# Side-chain swaps in a minibinder against Desulfoluna hemerythrin

The target was hemerythrin from Desulfoluna.

Target sequence: MTEPLVWTEAISVNIPEIDEQHQALFAIINDIIKVHEEQGGPGEILMRIGQLMDYSDRHFLTEEKLMIRHKFPRFVEHNKAHMAYMEQVDLFISDYKTNKQGLIHDMLEFLTHWWREHVSRSDPAYARHIHSD

Starting binder sequence: QDEELYEAYEEFFDEMFKYFDKKRRFFFIFTDDDDDDDVDPIEGKLYNKQKQRFETLMQYVAEIMKELQ

Predicted structure:
């Protein structure tokens, strides 16, 4: 059973727009967890994964603009992590559509692990750079 | 410092071109246009959004690279 994501002030990056978007992303992922636990159908799951991907892309653009504007020296490394995430979720969507619904648990574990690590460990680096700039 | 950032941005362009070249081949293979009714509009929208994000980032990076020269 996948543990939901929890946003607290401990993982704030002190950039209000980014904190708001992190909370929104956590909420979307937690809704997918809940729908899966309630045995929601593939259509409900795929719709929400689509919403997640759309919001992820928008959120990444917001972060990447900030990193470029402030000349964050590790921008390329951070951008590569975003692209690898998008590629992995695309693969899960493709596998899920081809009747591999047993992969939903693995997808949820990936999503929660990735976002927990990204928000708590990767994002603070550019935020510290922006605040010291 | 400025040279290191400029070189990092050059790497960014290389990585973005590789990524979208790979993703275009992936998308083309899975979304064969022989049967338009089978194209998943969600996948098409996601690809176009990522491409638009890439194009926006290239504009931002290009502006900064001019400042670094």
């Amino acid at each position: 059973m996948t543990e939901p994501l929890v946003w607290t002030e401990a993982i704030s990056v002190n950039i209000p727009e980014i904190d708001e978007q992190h909370q929104a992303l956590f909420a979307i992922i937690n809704d997918i967890i809940k729908v899966h636990e309630e045995q929601g159908g593939p259509g409900e799951i795929l719709m929400r994964i689509g919403q997640l991907m759309d919001y992820s892309d928008r959120h990444f653009l917001t972060e990447e603009k900030l990193m470029i504007r402030h000349k964050f020296p590790r921008f390329v490394e951070h951008n590569k992590a975003h692209m690898a995430y998008m590629e992995q979720v695309d693969l899960f969507i493709s596998d899920y559509k081809t009747n591999k619904q047993g992969l939903i648990h693995d997808m949820l574990e990936f999503l929660t692990h990735w976002w927990r690590e990204h928000v708590s460990r990767s994002d603070p680096a550019y935020a510290r750079h922006i605040h010291s700039d | 410092q400025d040279e290191e950032l400029y070189e990092a941005y050059e790497e960014f362009f290389d990585e973005m071109f590789k990524y979208f070249d790979k993703k275009r081949r992936f998308f083309f293979i899975f979304t064969d246009d022989d049967d338009d009714d089978d194209v998943d509009p969600i996948e098409g929208k996601l690809y176009n959004k990522q491409k638009q994000r890439f194009e926006t980032l290239m504009q931002y990076v290009a502006e900064i690279m001019k400042e670094l020269q």

All structures and effects on binding were computed, and none was tested experimentally.

## Round 1: Y9L+E11S+E15D+R53G

In the starting binder, Tyr9, Glu11 and Glu15 of helix 1 lay against target Phe75, Val76 and Lys80, respectively. Binder Arg53, on helix 2, formed salt bridges with target Asp57 and Glu64 and rested on Phe60 and Leu61. For predicted binding, these swaps were highly detrimental, and the starting design remained the incumbent, the best so far. No reliable pose emerged. Glycine plausibly left a gap and destabilized helix 2, although no swap was isolated.

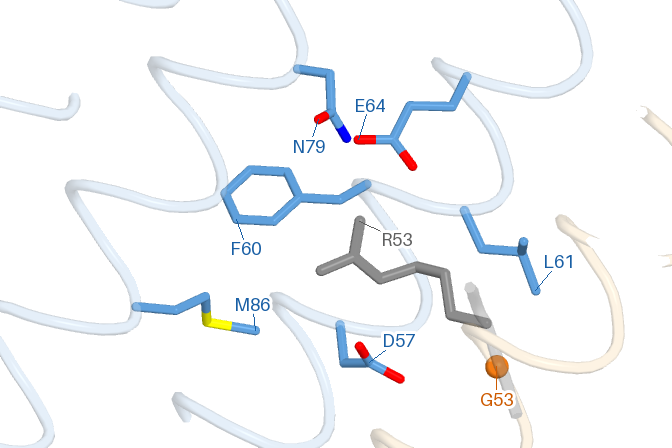
R53G near target Asp57, Phe60, Leu61 and Glu64, with the old side chain gray, the new residue orange and target residues blue. The close-ups each come from a single predicted structure, whose polar contacts are dashed; the text goes by what most predictions agree on, which may be fewer bonds.

## Round 2: F12E+F30Y

Binder Phe12, on helix 1, contacted target Phe75 and Asn79, while binder loop residue Phe30 had no steady partner. The variant was predicted to perform worse than the incumbent. The pose shifted: binder Glu12 met target Val76, and the salt bridges to target Asp90 and Lys97 disappeared, although other contacts formed. A carboxylate was probably a poor substitute for an aromatic ring on this largely nonpolar patch.

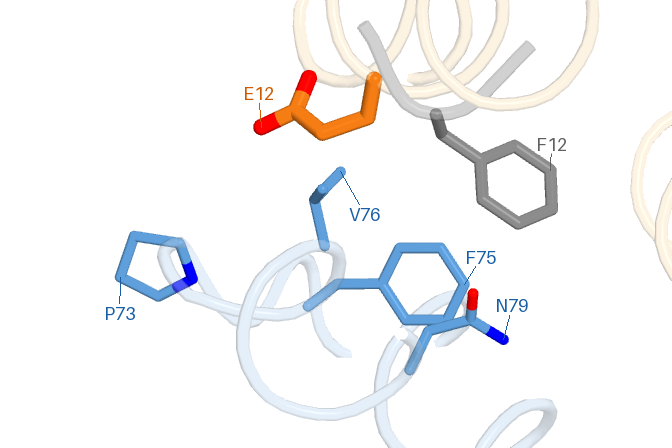
F12E near target Phe75, Val76 and Asn79.

## Round 3: F12L+R53E

These swaps replaced the binder's ring beside target Phe75 and its arginine bridging target Asp57 and Glu64. Per the model, they probably impaired recognition severely. The binder could not be placed with confidence. Repulsion between its new Glu53 and those target carboxylates was a likely cause, though the smaller Leu12 may have contributed.

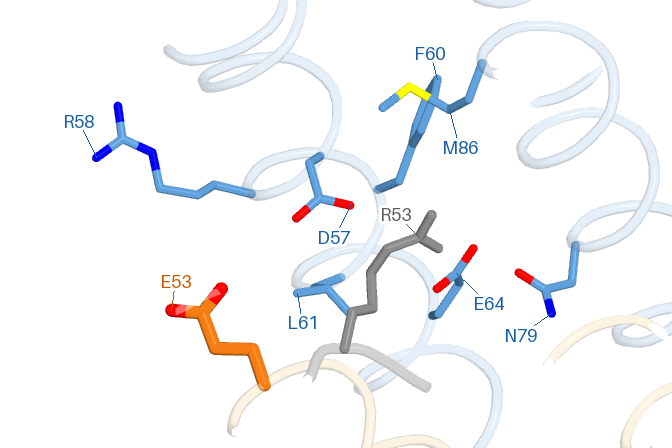
R53E near target Asp57, Phe60, Leu61 and Glu64.

## Round 4: E15F+M16V

On binder helix 1, Glu15 touched target Lys80 and Met16 touched target Met83. Predicted binding was preserved, and the incumbent stayed. Binder Phe15 covered both target residues and Tyr19 gained a hydrogen bond to target Glu87, but the shorter Val16 lost contact. The new ring may have compensated for the missing methionine.

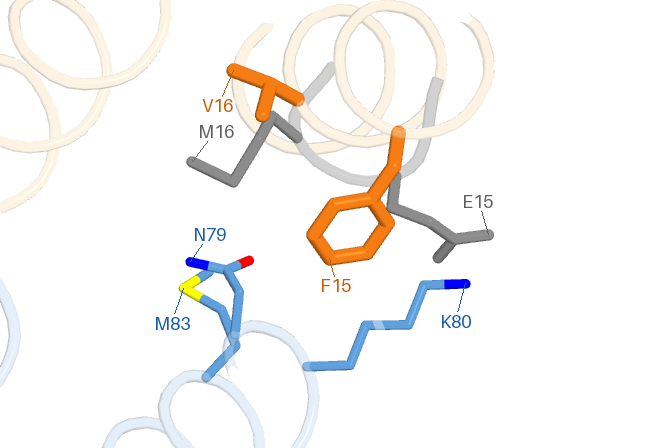
E15F+M16V near target Asn79, Lys80 and Met83.

## Round 5: Y19T+I42L

Binder Tyr19, on helix 1, leaned on target Met83, whereas Ile42, on helix 2, made no steady contact. Introducing the swaps gave no appreciable shift in predicted binding, and neither was kept. Binder Thr19 no longer reached the target, while Leu42 met target Lys97 and binder Asp2 paired with target Lys71. Gains and losses may have canceled.

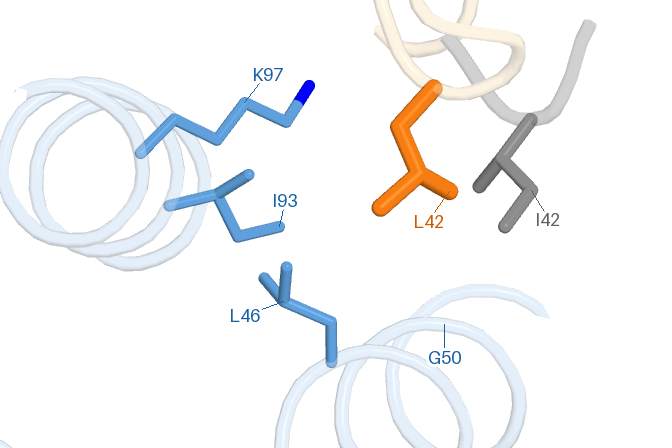
I42L near target Leu46, Ile93 and Lys97.

## Round 6: L5E+R53E+L57V+E67N

Binder Leu5 rested against target Lys71, which binder Glu67 only grazed. A helical turn from the salt-bridging Arg53, binder Leu57 contacted target Leu61, Glu64 and Ile68. The computed effect was to weaken binding greatly. No dependable pose was found. As in round 3, an acid at binder position 53 would have faced target acids, but the loss of either leucine could also have mattered.

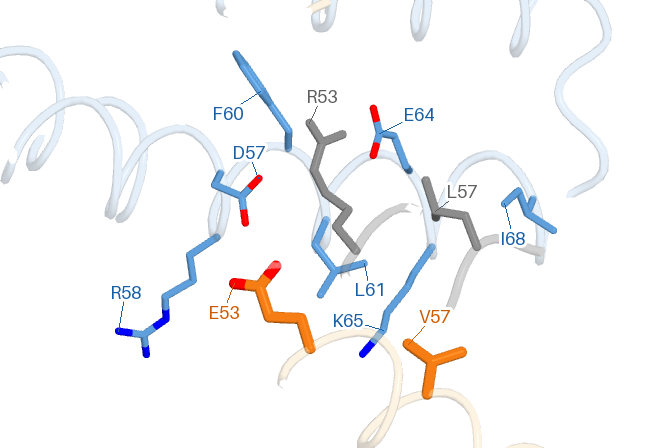
R53E+L57V laid onto the incumbent's pose, near target Asp57, Leu61, Glu64 and Ile68.

## Round 7: L5M+Y9Q+R53D+E67T

Binder Leu5 and Glu67 bordered target Lys71, Tyr9 met target Phe75, and Arg53 spanned target Asp57 and Glu64. As far as modeled binding went, the combination was strongly detrimental. The binder's placement was unresolved. Aspartate probably brought unfavorable charge without the reach to cover target Phe60 and Leu61, although its effect could not be separated from the others.

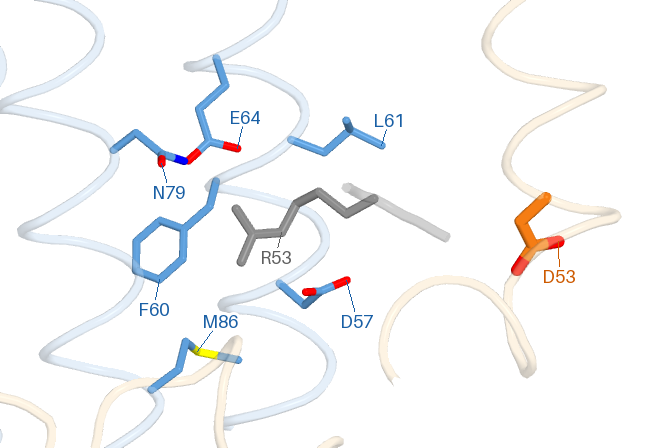
R53D laid onto the incumbent's pose, near target Asp57, Phe60, Leu61 and Glu64.

## Round 8: L5V+E15K+F26H+L57A

Binder Leu5 and Glu15 touched target Lys71 and Lys80, respectively. Binder Phe26 had no steady partner, and Leu57 sat against target Leu61, Glu64 and Ile68. The variant was predicted to perform far worse than the incumbent. It lacked a credible pose despite retaining Arg53. Trimming the leucines may have removed needed nonpolar packing, and binder Lys15 may have repelled target Lys80.

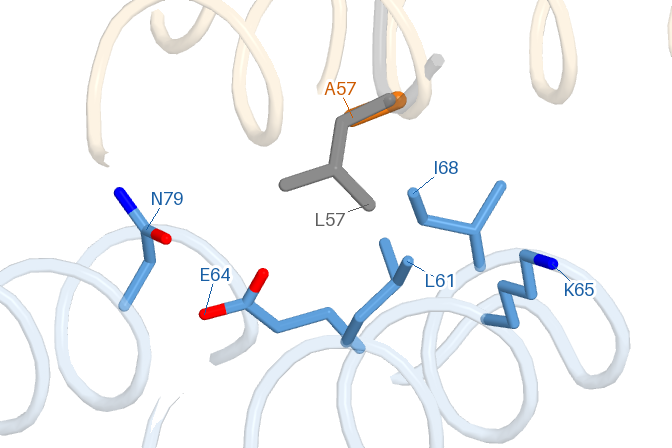
L57A near target Leu61, Glu64, Lys65 and Ile68.

## Round 9: Q50H+R53Y+T56A+Y60T

Along binder helix 2, Gln50 touched target Met86, Arg53 bridged target Asp57 and Glu64, Thr56 met target Leu61, and Tyr60 lay on target Lys65 and Ile68. Per the model, the swaps probably enhanced recognition, and the variant became the incumbent.

Binder His50 kept the Met86 contact and hydrogen-bonded to target Asp57 and Asp90. Binder Tyr53 fitted against target Asp57, Phe60, Leu61, Glu64 and Met86, with hydrogen bonds to Glu64 and Asn79. The smaller Ala56 and Thr60 still reached target Leu61 and Ile68, respectively. Position 53 therefore did not require a positive charge. Rings bearing polar groups seemed to suit this mixed acidic and nonpolar surface, though the gain belonged to the swaps as a set.

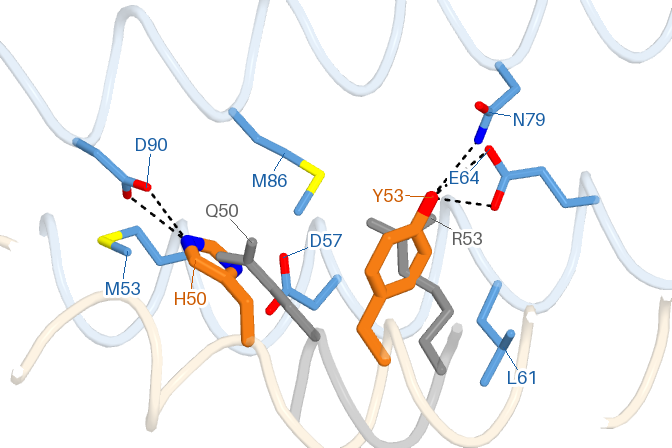
Q50H+R53Y near target Asp57, Glu64, Asn79, Met86 and Asp90.

## Round 10: K49S+I64K

On helix 2 of the new incumbent, Lys49 only brushed target Met53 and Asp57, and Ile64 lay against target Ile68. Predicted binding was severely impaired. No trustworthy pose remained to explain why, but exchanging a nonpolar contact for a charged lysine at binder position 64 was a plausible cause.

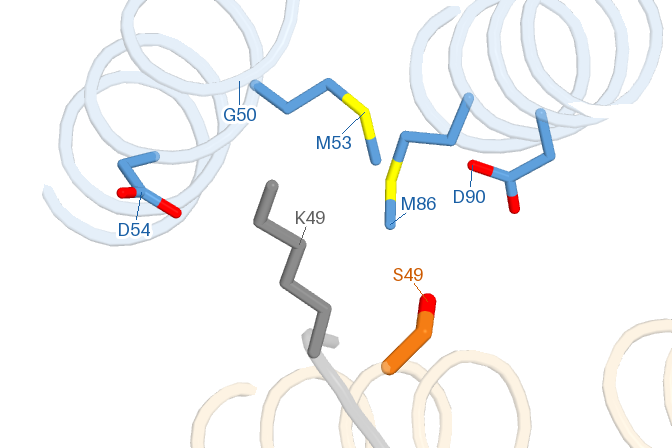
K49S laid onto the incumbent's pose, near target Gly50, Met53 and Asp54.

## Round 11: V39I+K49S

Binder loop residue Val39 had no steady target contact, and Lys49 had only marginal ones. Introducing this pair gave an improvement in predicted binding, and both swaps were carried forward.

Binder Ser49 hydrogen-bonded to target Asp54 and Asp57, while Ile39 remained unengaged. Elsewhere, binder Phe12 gained contact with target Val76, and binder Phe26 with target Leu91. The short hydroxyl side chain probably fitted the acidic patch better than a long, flexible lysine, although an indirect contribution from Ile39 was possible. The result also pointed to I64K as the liability in round 10.

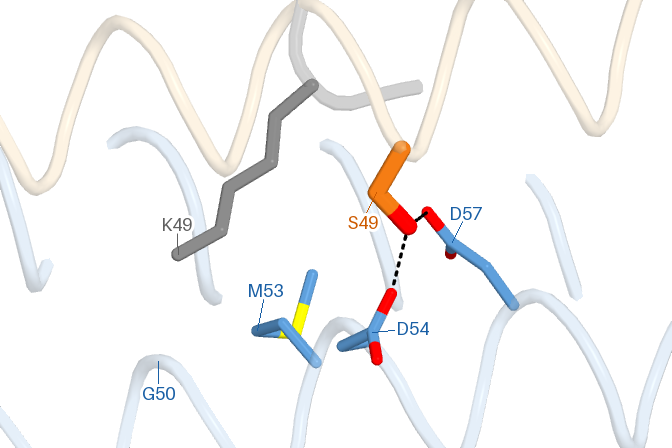
K49S near target Met53, Asp54 and Asp57.

## Round 12: F13V+I64K

Binder Phe13, on helix 1, did not steadily touch the target, while Ile64 still adjoined target Ile68. What these swaps did to modeled binding was weaken it sharply. Again no pose was well defined. The recurrence suggested that target Ile68 needed a nonpolar partner here, though F13V might have disturbed the binder's own fold.

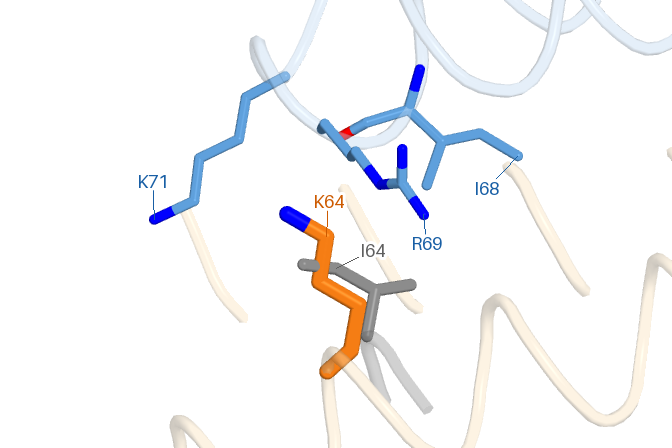
I64K laid onto the incumbent's pose, near target Ile68, Arg69 and Lys71.

## Round 13: E43K+I64K

Near opposite ends of binder helix 2, Glu43 formed a salt bridge with target Lys97 and Ile64 contacted target Ile68. For predicted binding, the pair was highly detrimental. The complex had no reliable arrangement. Either lysine could have met like charge: binder Lys43 near target Lys97, or binder Lys64 near target Arg69 and Lys71.

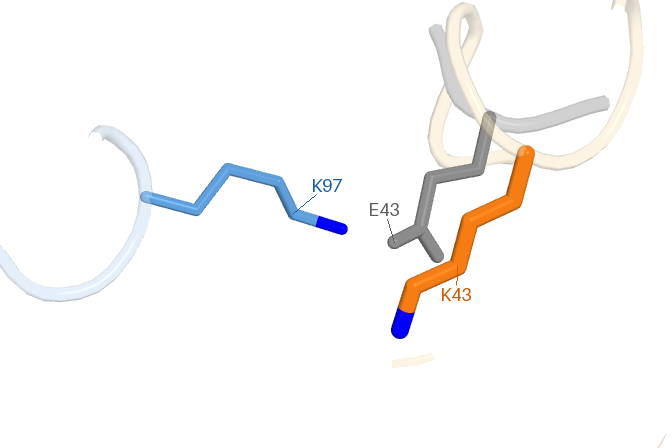
E43K laid onto the incumbent's pose, near target Lys97.

## Round 14: D32K+E43K

Binder loop residue Asp32 had no steady partner, and Glu43 was paired with target Lys97. The variant was predicted to perform on par with the incumbent, which was retained. Neither new lysine engaged the target, and binder Asp40 also lost its bridge to Lys97, while binder Phe30 reached target Ser94. Those salt bridges appeared dispensable, further implicating I64K in round 13.

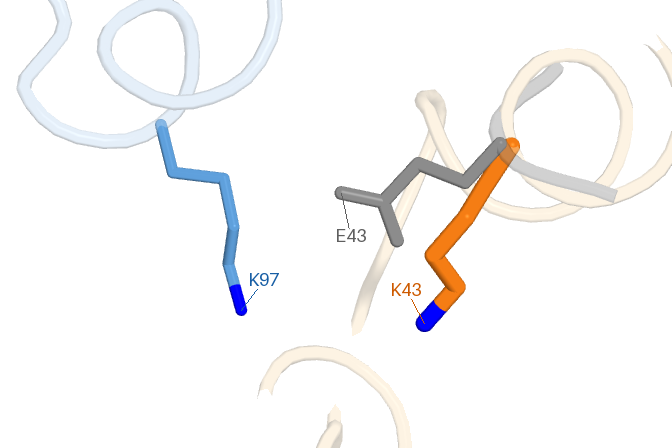
E43K near target Lys97.

## Round 15: I42L+E43K

Binder Ile42 now touched target Leu46, next to the bridge from binder Glu43 to target Lys97. Computed binding was preserved, and the swaps were not adopted. Binder Leu42 kept the same partner, as might be expected of a similar aliphatic side chain. Lys43 made no steady contact, while binder Leu46 gained one with target Ile93.

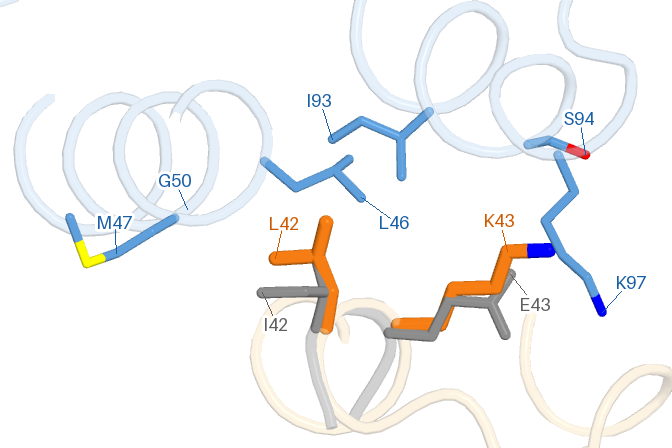
I42L+E43K near target Leu46, Ile93 and Lys97.

## Round 16: D40N+E43K

Binder Asp40, in the loop, and Glu43 both formed salt bridges with target Lys97. Replacing them gave no real shift in predicted binding, so the incumbent stood. Neither new residue held on to the target, and binder Phe30 again met target Ser94. The bridges probably contributed little, as is common for ion pairs exposed to water.

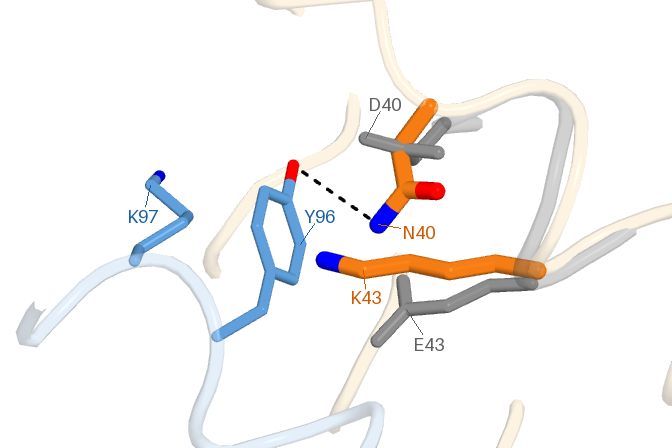
D40N+E43K near target Tyr96 and Lys97.

## Round 17: D40K+E43Y

The same binder acids, both partners of target Lys97, became lysine and tyrosine. Per the model, this probably left recognition intact, and the incumbent was unchanged. Binder Lys40 found no steady partner, but Tyr43 settled against target Ile93 and Ser94, and binder Ile39 reached target Tyr96. The added packing may have offset any small electrostatic loss.

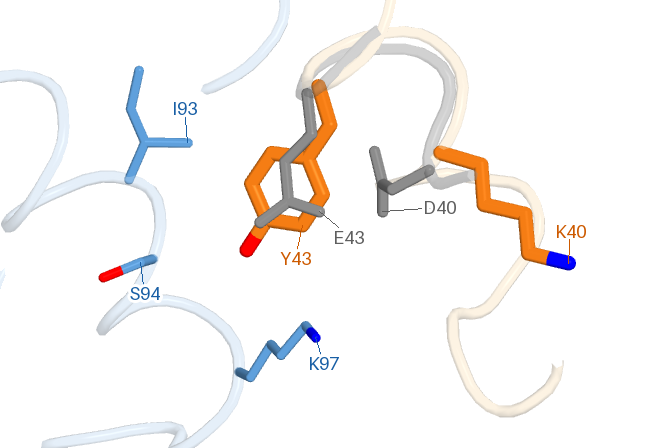
D40K+E43Y near target Ile93, Ser94 and Lys97.

## Final design: V39I+K49S+Q50H+R53Y+T56A+Y60T

The best design combined the swaps of rounds 9 and 11. It was predicted to bind far better than the starting design, and its interface was modeled with confidence.

Final binder sequence: QDEELYEAYEEFFDEMFKYFDKKRRFFFIFTDDDDDDDIDPIEGKLYNSHKQYFEALMQTVAEIMKELQ

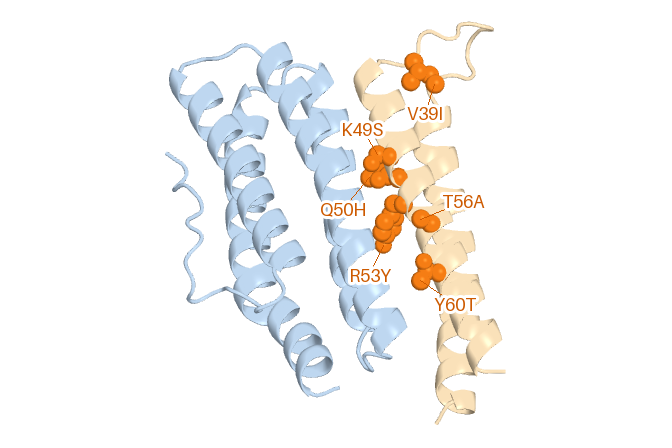
The whole final complex, with the target pale blue, the binder pale orange and side chains that differ from the start as orange spheres.

## What the predictions favored

The predictions favored a binder whose helix 2 combined hydrogen bonding with close packing. This meant a small hydroxyl side chain at position 49 for target Asp54 and Asp57, histidine at 50 for target Asp57, Met86 and Asp90, and tyrosine at 53 to cover target Phe60 and Leu61 while bonding to Glu64 and Asn79. Small residues sufficed at binder positions 56 and 60, whereas larger aliphatic ones appeared preferable at 57 and especially 64. On helix 1, the favored design kept aromatic Tyr9 and Phe12 against target Phe75, along with nonpolar cover for target Met83, for which several arrangements served.

The swaps to avoid, each inferred from variants with several changes, were glycine or an acid at binder position 53, lysine at 64, glutamate at 12 and, less certainly, a shorter side chain at 57. Binder positions 40 and 43 tolerated even charge reversal, so their salt bridges to target Lys97 appeared optional.